Interviewer: The starting design is a nanobody against an LHH domain-containing protein from Bacillota.

Target: MVYYDPSGYKKKGMDCGGKGDSFGKNDKDEIIEDLGDGTFKIKNWDGYPNGPKPDGPFKILEGEKYDSARKEANKANANIHKQNPSVKGMQIHEVHPVKFGGSPTNITNKIPLTPKEHAKYTTWWNRLLRKIKK

Nanobody: EVQLQASGGGLVQPGGSLRLSCAASGISVEKILVSWYRQAPGKQREVVATITPVGSTNYQDSVEGRFTISRDMAKNTVYLQMNSLKPEDTAVYFCNALLFRNLILNYWGQGTQVTVSS

Backbone model:
Amino acid sequence: MVYYDPSGYKKKGMDCGGKGDSFGKNDKDEIIEDLGDGTFKIKNWDGYPNGPKPDGPFKILEGEKYDSARKEANKANANIHKQNPSVKGMQIHEVHPVKFGGSPTNITNKIPLTPKEHAKYTTWWNRLLRKIKK
Amino acid sequence: EVQLQASGGGLVQPGGSLRLSCAASGISVEKILVSWYRQAPGKQREVVATITPVGSTNYQDSVEGRFTISRDMAKNTVYLQMNSLKPEDTAVYFCNALLFRNLILNYWGQGTQVTVSS
């Protein structure tokens, strides 16, 4: 499955089984726009933290694809910590999250954040993920 | 070209205060991770305080509550306010900048001596 929910959505005429009933009650179309190729863009960034915002497009990685990408990202981040003492005590945030298809290794996709600041991003992205999986 | 100029060191009695300055040129302080390091005689250089590009801060345990890192966007300068200074804070202090681009670029300022003595 290229995206996570066969009852989910698609651009205009998105159909999770005859959408005049179920889909019309769902705020997904106000939040994301399905691009039809297994990716989407985000239409509503309300509450996003004060910091860099990725351009997309986005997809949701699951299972082994996610596990493999997360492992690569963790390895790259460990190397950044090893080589740069000034980021000690911080977390390396992927601006375009790995869960949403972002590069696990590109330095351009990484910023160091305090744990408190990083939690604001993970909270926002987790909230988004819950909304689109409904 | 990115350059960092550190200043503000000196001799101070225990319990006293100093403010170090790290003036940046060639890049905005909003685009770099800026850290203050210190190196005491015979010891390894260590990070004491860091301010991220988004403005969040982190401190070494031994200085937290006594030191404050901040920045002034108009002057493109990062400060380290050092209060309640102790003899063990005696060191050469250096400012450092990391820039996350295609690779991590690393810039150092010259050291400034801080001496805390009775």
């Amino acid at each position: 499955m290229v995206y996570y929910d066969p009852s989910g959505y698609k651009k205009k005429g998105m159909d999770c089984g005859g959408k005049g009933d179920s889909f019309g009650k769902n705020d997904k179309d106000e939040i994301i726009e399905d691009l039809g190729d297994g990716t989407f863009k985000i239409k509503n960034w309300d509450g996003y933290p004060n910091g860099p915002k990725p351009d997309g497009p986005f997809k949701i990685l699951e299972g082994e694809k996610y596990d493999s990408a997360r492992k690569e990202a963790n390895k790259a981040n460990a190397n950044i910590h090893k080589q740069n003492p000034s980021v000690k005590g911080m977390q390396i945030h992927e601006v375009h999250p790995v869960k949403f298809g972002g590069s696990p290794t590109n330095i351009t996709n990484k910023i160091p954040l305090t744990p408190k600041e990083h939690a604001k991003y993970t909270t926002w992205w987790n909230r988004l993920l819950r909304k689109i999986k409904k | 070209e990115v350059q960092l100029q550190a200043s503000g060191g000196g001799l101070v009695q225990p319990g006293g205060s100093l403010r170090l300055s790290c003036a940046a040129s060639g890049i905005s302080v909003e685009k770099i991770l800026v850290s203050w390091y210190r190196q005491a005689p015979g010891k390894q250089r260590e990070v004491v305080a860091t301010i991220t590009p988004v403005g969040s801060t982190n401190y070494q345990d031994s200085v937290e509550g006594r030191f404050t890192i901040s920045r002034d966007m108009a002057k493109n300068t990062v400060y380290l306010q050092m209060n309640s200074l102790k003899p063990e804070d005696t060191a050469v202090y250096f400012c450092n900048a990391l820039l996350f681009r295609n690779l991590i670029l690393n810039y150092w300022g010259q050291g400034t001596q801080v001496t805390v003595s009775s």

How does it sit?

Designer: Its CDR3 residues Phe100 and Ile104 cover target Ile80 and Ile107. CDR2 meets target Met90, Leu113 and Glu117, while framework Tyr37 and Val47 rest against target Ser86. All structures and binding effects here are computed, not measured.

Interviewer: What does mutating the nanobody with Ser56→Met + Ile104→Leu do?

Designer: Predicted affinity decreases sharply. Ile104 originally lies against target Ile80, Asn84 and Ile107, but the variant cannot be placed reliably, so contacts offer no explanation.

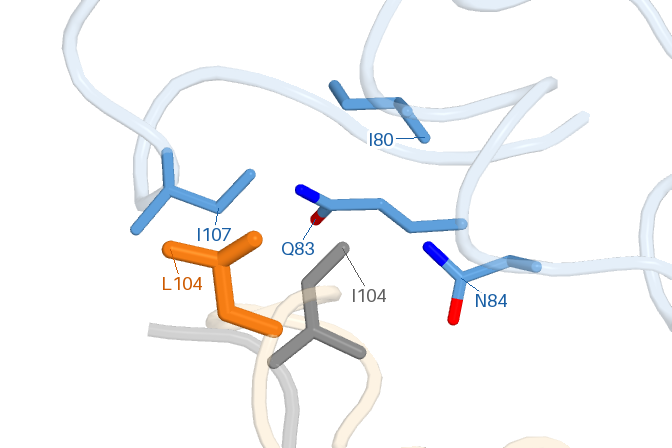
Ile104→Leu near target Ile80, Asn84 and Ile107, with the old side chain gray, the new orange and target residues blue. Only one of the repeated predictions is pictured each time, with dashes for its possible hydrogen bonds; the discussion ignores those that don't recur across predictions.

Interviewer: And Leu33→Phe + Val54→Ile?

Designer: Predicted affinity decreases. Phe33 adds target Met90, but position 54 loses target Leu113, a hydrophobic contact that may matter more.

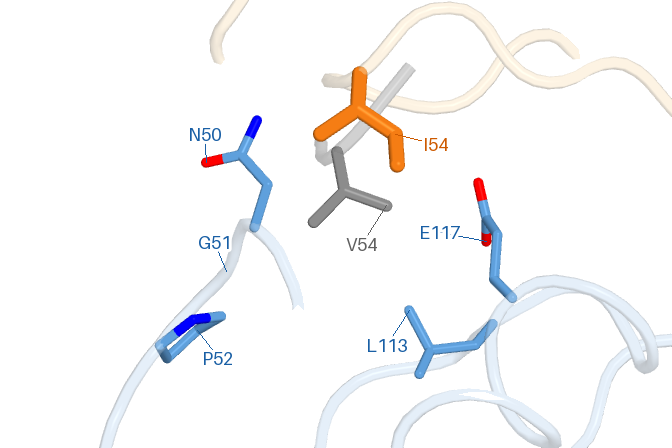
Val54→Ile beside target Leu113 and Glu117.

Interviewer: What about Ser56→Thr + Asn58→Glu?

Designer: The pair decreases predicted affinity. Thr56 gains a hydrogen bond to target Glu117, but binder positions 58 and 37 lose theirs to the backbone of target Lys88 and Ser86, respectively.

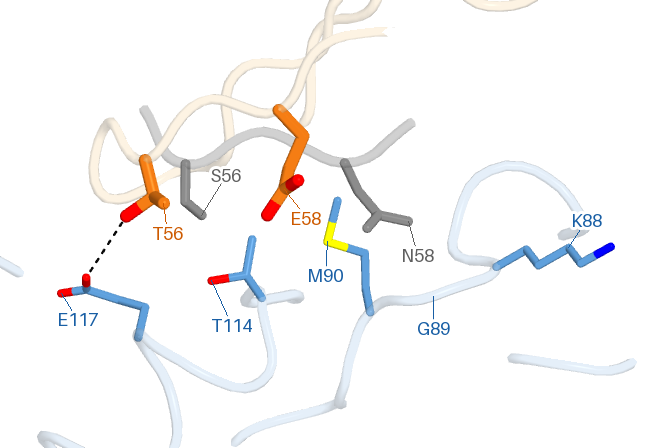
Ser56→Thr + Asn58→Glu near target Lys88, Thr114 and Glu117.

Interviewer: Ser56→Tyr + Thr57→Lys + Ile104→Val?

Designer: There is a large decrease in predicted affinity. Tyr56 engages target Thr114 and Glu117, and Lys57 stays peripheral. The shorter Val104 keeps only target Ile107, perhaps leaving that patch underfilled.

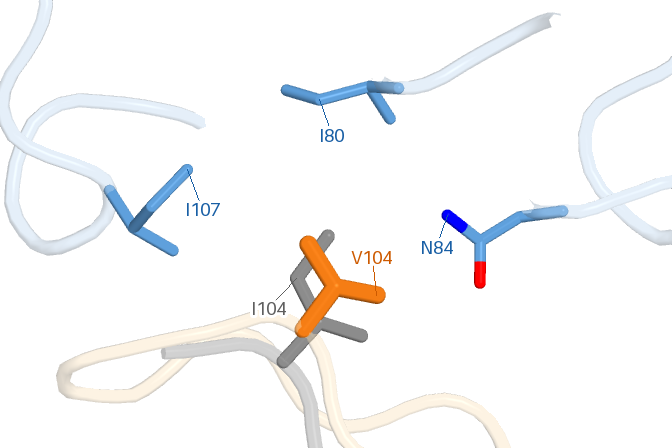
Ile104→Val with target Ile80, Asn84 and Ile107.

Interviewer: How does Val54→Leu + Arg101→Ser + Leu103→Gly fare?

Designer: Predicted affinity increases, making this the baseline for further mutations. Leu54 keeps target Leu113 and reaches Gly51 and Tyr121, plausibly through its extra length. Binder Thr52 and Ser56 gain hydrogen bonds to target Glu117. Ser101 preserves the backbone bond to target Thr108, and position 103 remains marginal.

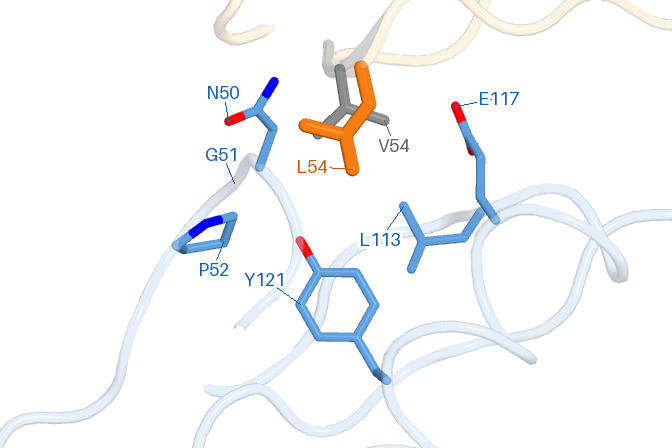
Val54→Leu among target Gly51, Leu113 and Tyr121.

Interviewer: And Lys31→Arg + Val34→Thr + Asn58→Arg?

Designer: This increases predicted affinity, and all three carry forward. Position 58 trades its hydrogen bond to target Lys88 for broader packing along Gly89, Met90 and Thr114. Arginine's long chain may be responsible, since the other two mutated residues make no lasting target contact.

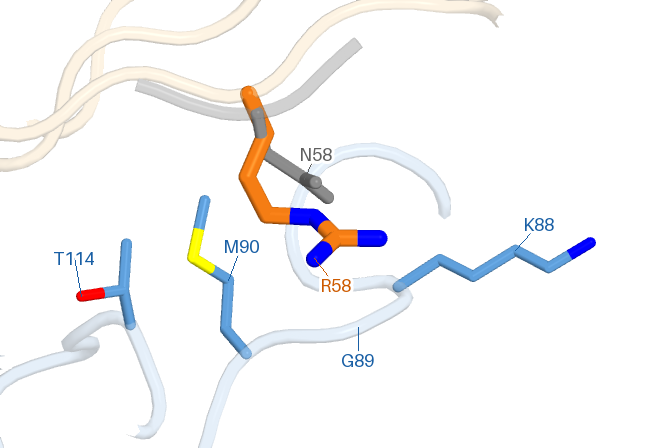
Asn58→Arg beside target Gly89, Met90 and Thr114.

Interviewer: What happens with Ser56→Met + Thr57→Arg?

Designer: Predicted affinity decreases steeply. Met56 still touches target Thr114 and Glu117, but serine's backbone and hydroxyl hydrogen bonds to that glutamate disappear, a likely cost. Arg57 finds no stable partner.

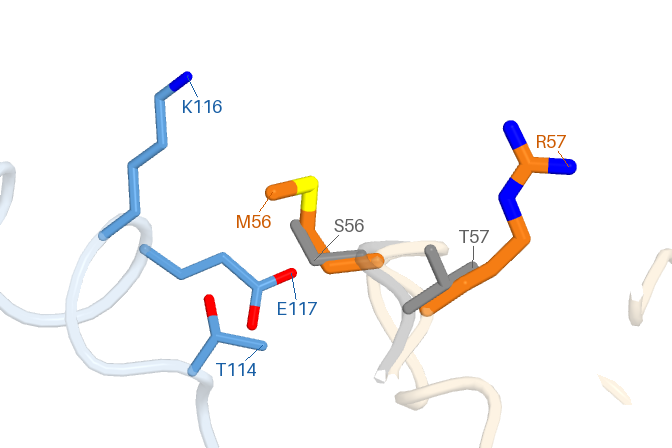
Ser56→Met + Thr57→Arg near target Thr114, Lys116 and Glu117.

Interviewer: Pro53→Val + Ile104→Arg?

Designer: Together they greatly decrease predicted affinity. Position 53 loses target Pro112, and Arg104 leaves target Ile80 and Ile107, whose hydrocarbon surface probably suits a charge poorly.

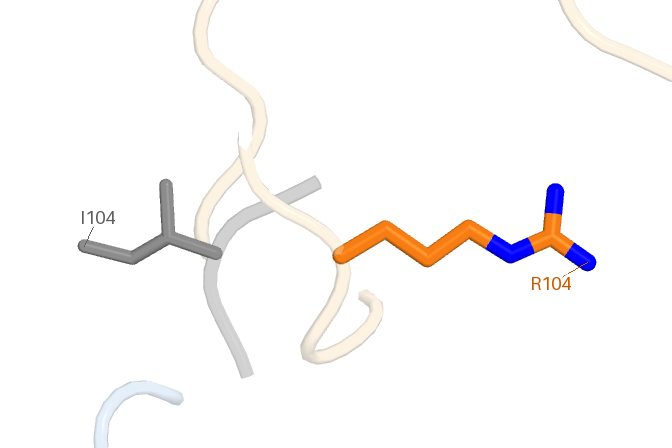
Ile104→Arg, with the old binder overlaid on the new pose and no target residue close enough to draw.

Interviewer: How about Leu33→Tyr + Ser35→Tyr + Ser101→Val?

Designer: Predicted affinity decreases heavily, and no dependable pose emerges. Binder Leu33 and Ser35 both sit near target Ser86, so two aromatic rings might crowd it, though that is conjecture.

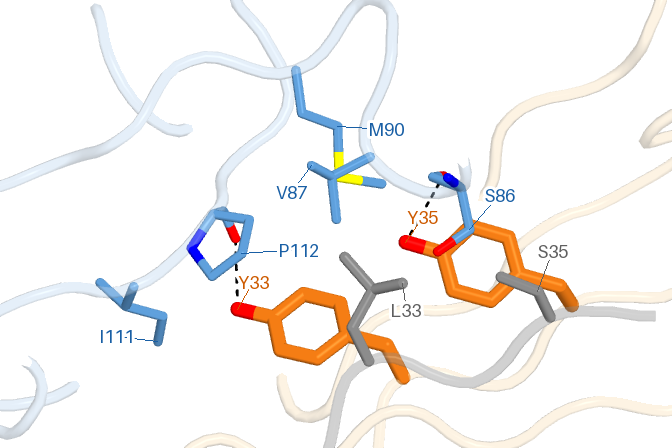
Leu33→Tyr + Ser35→Tyr around target Ser86, Met90 and Pro112.

Interviewer: And Ser56→Phe + Asn106→Thr?

Designer: The result is a marked decrease in predicted affinity. Phe56 leans on target Glu117 without serine's hydrogen bonds, suggesting that bulk cannot replace them. Position 106 stays off the interface.

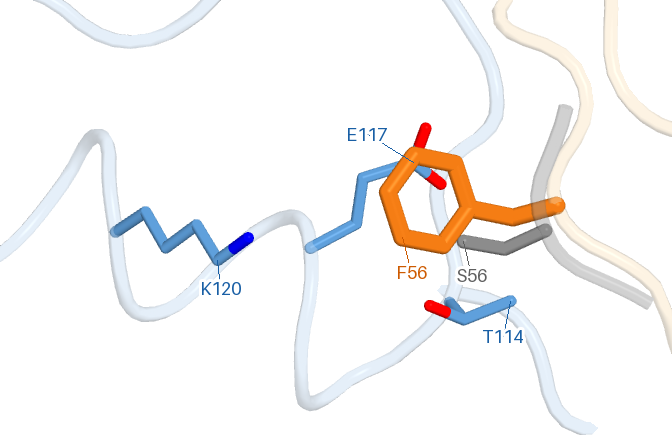
Ser56→Phe with target Thr114, Glu117 and Lys120.

Interviewer: What does Leu54→Ala + Arg58→Val do?

Designer: It decreases predicted affinity sharply. Ala54 gives up target Ile111, Leu113 and Tyr121, while Val58 only grazes target Met90 and Thr114. Both side chains appear too short.

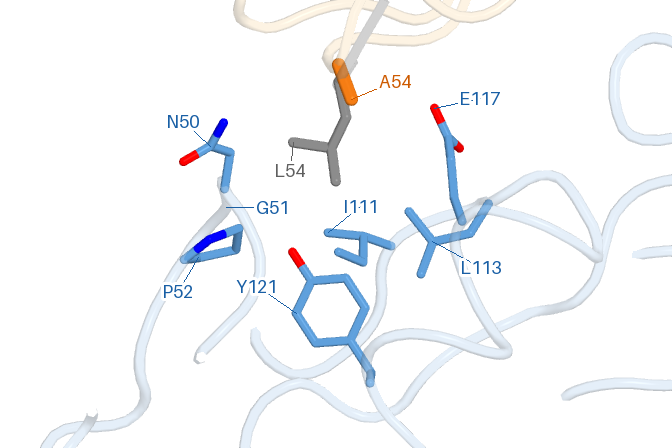
Leu54→Ala near target Ile111, Leu113 and Tyr121.

Interviewer: Thr50→Asp + Thr52→Ile + Asn96→Thr?

Designer: Predicted affinity decreases by a wide margin. Asp50 loosens contact with target Met90 and puts a charge beside that nonpolar residue. Ile52 lacks threonine's hydroxyl and loses the bond to target Glu117. Position 96 has little contact to lose.

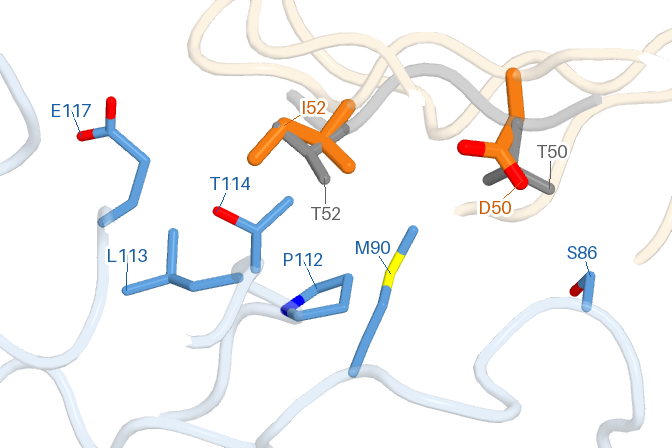
Thr50→Asp + Thr52→Ile beside target Met90, Leu113 and Glu117.

Interviewer: What about Gly55→Asn + Arg58→His + Ser101→Asp?

Designer: A large decrease in predicted affinity follows. His58 no longer reaches target Thr114, and Asp101 loses the backbone bond to target Thr108. Position 55 merely brushes target Glu117 either way.

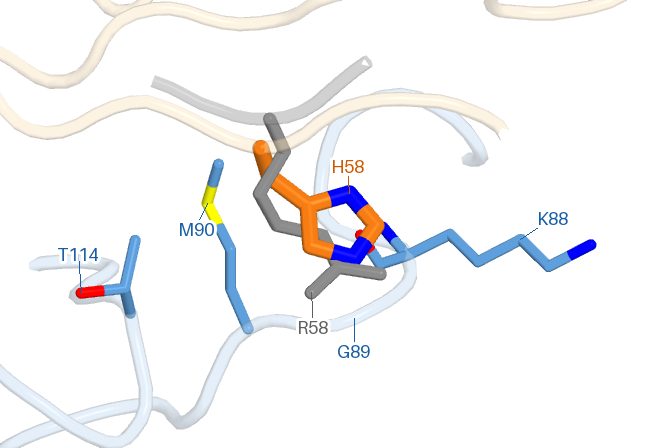
Arg58→His near target Gly89, Met90 and Thr114.

Interviewer: And Gly55→Arg + Phe100→Leu?

Designer: Predicted affinity decreases strongly. Leu100 loses target Ile80 and Ile92, and neighboring binder Ser101 loses its backbone bond. The aromatic ring may both fill this patch and steady the loop. Arg55 hardly engages the target.

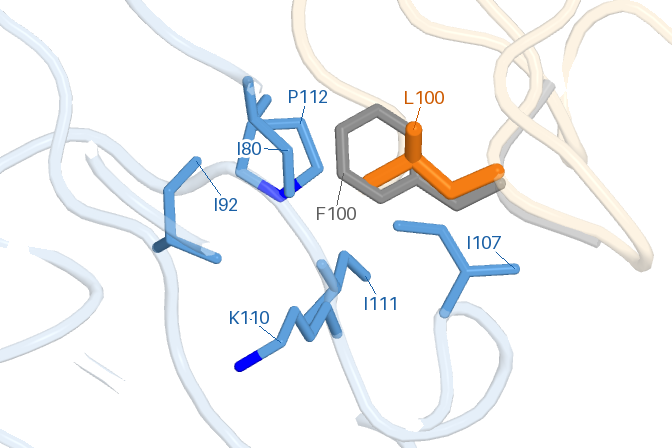
Phe100→Leu among target Ile80, Ile92, Ile107 and Pro112.

Interviewer: How does Thr50→Ile + Leu98→Met + Asn102→Tyr fare?

Designer: This variant greatly decreases predicted affinity. Ile50 adds target Ser86, Met98 adds target Val87, and Tyr102 stays marginal. However, binder Leu33 and Tyr37 both lose target Ser86, so the new packing may displace better contacts.

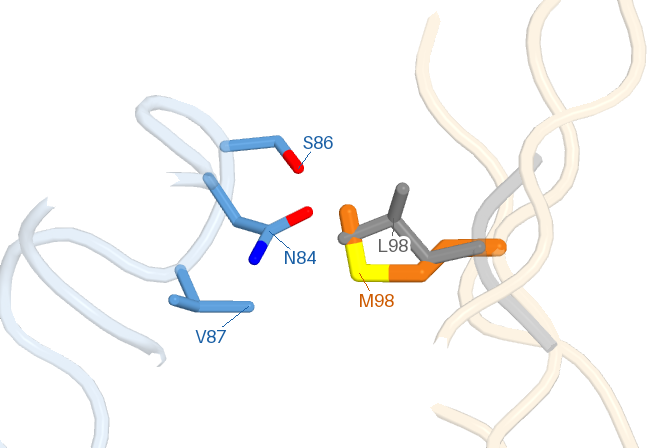
Leu98→Met beside target Asn84, Ser86 and Val87.

Interviewer: Thr52→Val + Pro53→Asp + Ile104→Phe?

Designer: Predicted affinity decreases steeply. Phe104 touches more target residues but loses target Ile107. CDR2 also loosens: Val52 loses target Leu113 and the Glu117 hydrogen bond, and Asp53 abandons target Ile111 and Pro112.

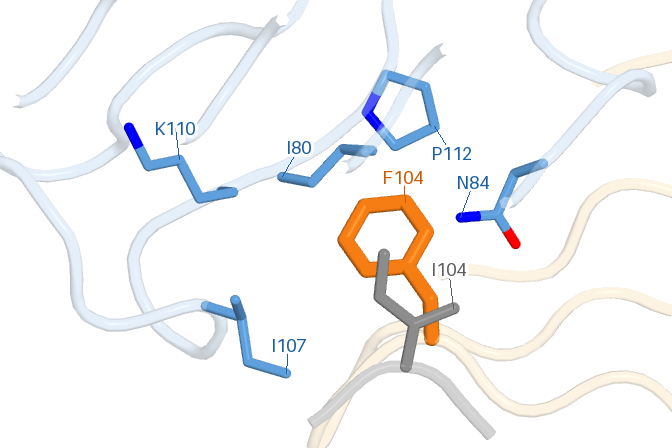
Ile104→Phe with target Ile80, Asn84, Ile107, Lys110 and Pro112.

Interviewer: What happens with Ser56→Gly + Asn106→Glu?

Designer: Predicted affinity increases, and this becomes the baseline. Gly56 keeps only its backbone bond to target Glu117, while position 106 still has no regular partner. The contacts don't explain the gain, though glycine may ease the loop's turn.

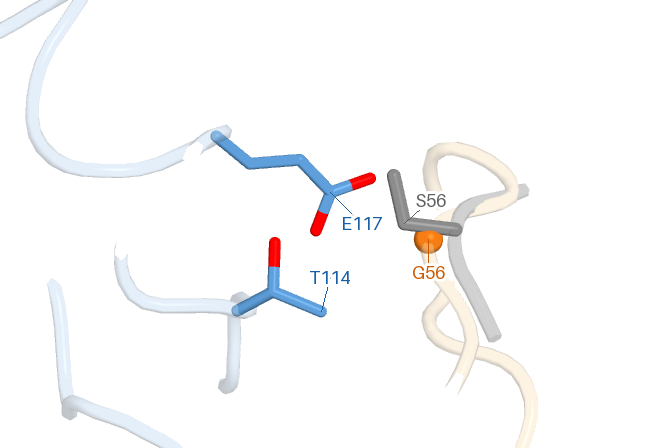
Ser56→Gly near target Thr114 and Glu117.

Interviewer: And Ser35→Asn + Ser101→Tyr + Ile104→Leu?

Designer: That decreases predicted affinity. Asn35 bonds to the backbone of target Ser86 as binder Tyr37 loses its bond to that backbone. Leu104 keeps its partners and adds target Asn84, but Tyr101 loses the backbone bond to target Thr108, a possible cause.

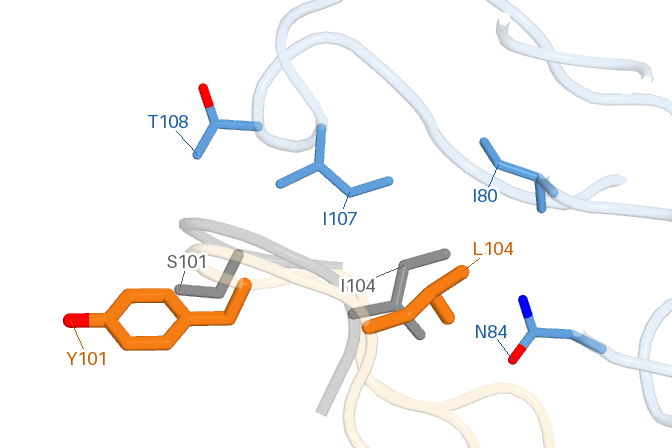
Ser101→Tyr + Ile104→Leu beside target Ile80, Asn84, Ile107 and Thr108.

Interviewer: Which design comes out best overall?

Designer: The one carrying Lys31→Arg + Val34→Thr + Val54→Leu + Ser56→Gly + Asn58→Arg + Arg101→Ser + Leu103→Gly + Asn106→Glu. Predicted affinity increases greatly over the start, and the interface is modelled with confidence.

Sequence: EVQLQASGGGLVQPGGSLRLSCAASGISVERILTSWYRQAPGKQREVVATITPLGGTRYQDSVEGRFTISRDMAKNTVYLQMNSLKPEDTAVYFCNALLFSNGILEYWGQGTQVTVSS

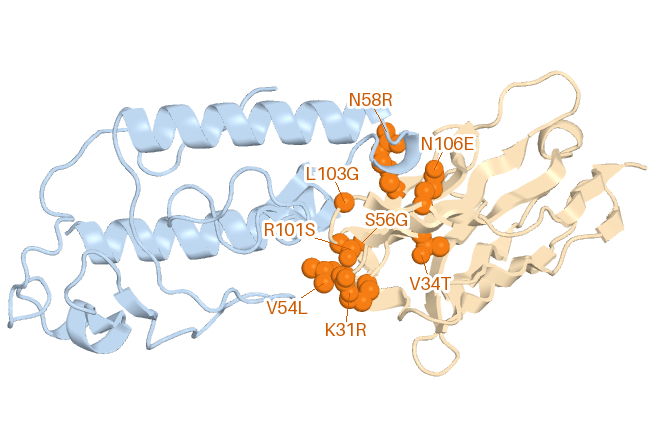
The final complex, target pale blue and binder pale orange, with side chains that differ from the start as orange spheres.

Interviewer: So what does this target want from a binder?

Designer: Every variant combines mutations, so individual roles are inferred. The predictions favor hydrophobic cover in two places: binder Phe100 and Ile104 over target Ile80 and Ile107, and binder Leu54 against target Ile111, Leu113 and Tyr121. Binder Thr50 and the long Arg58 meet target Met90, with binder Pro53 on target Ile111.

They also favor hydrogen bonds from binder Thr52 and the Gly56 backbone to target Glu117, from binder Tyr37 to the backbone of target Ser86, and between the backbones of binder Ser101 and target Thr108.

On the binder, they disfavor anything larger than serine at 56, shorter side chains at 54, 58 or 100, losing the hydroxyl at 52, replacing Ile104, and charge at 50 or 53.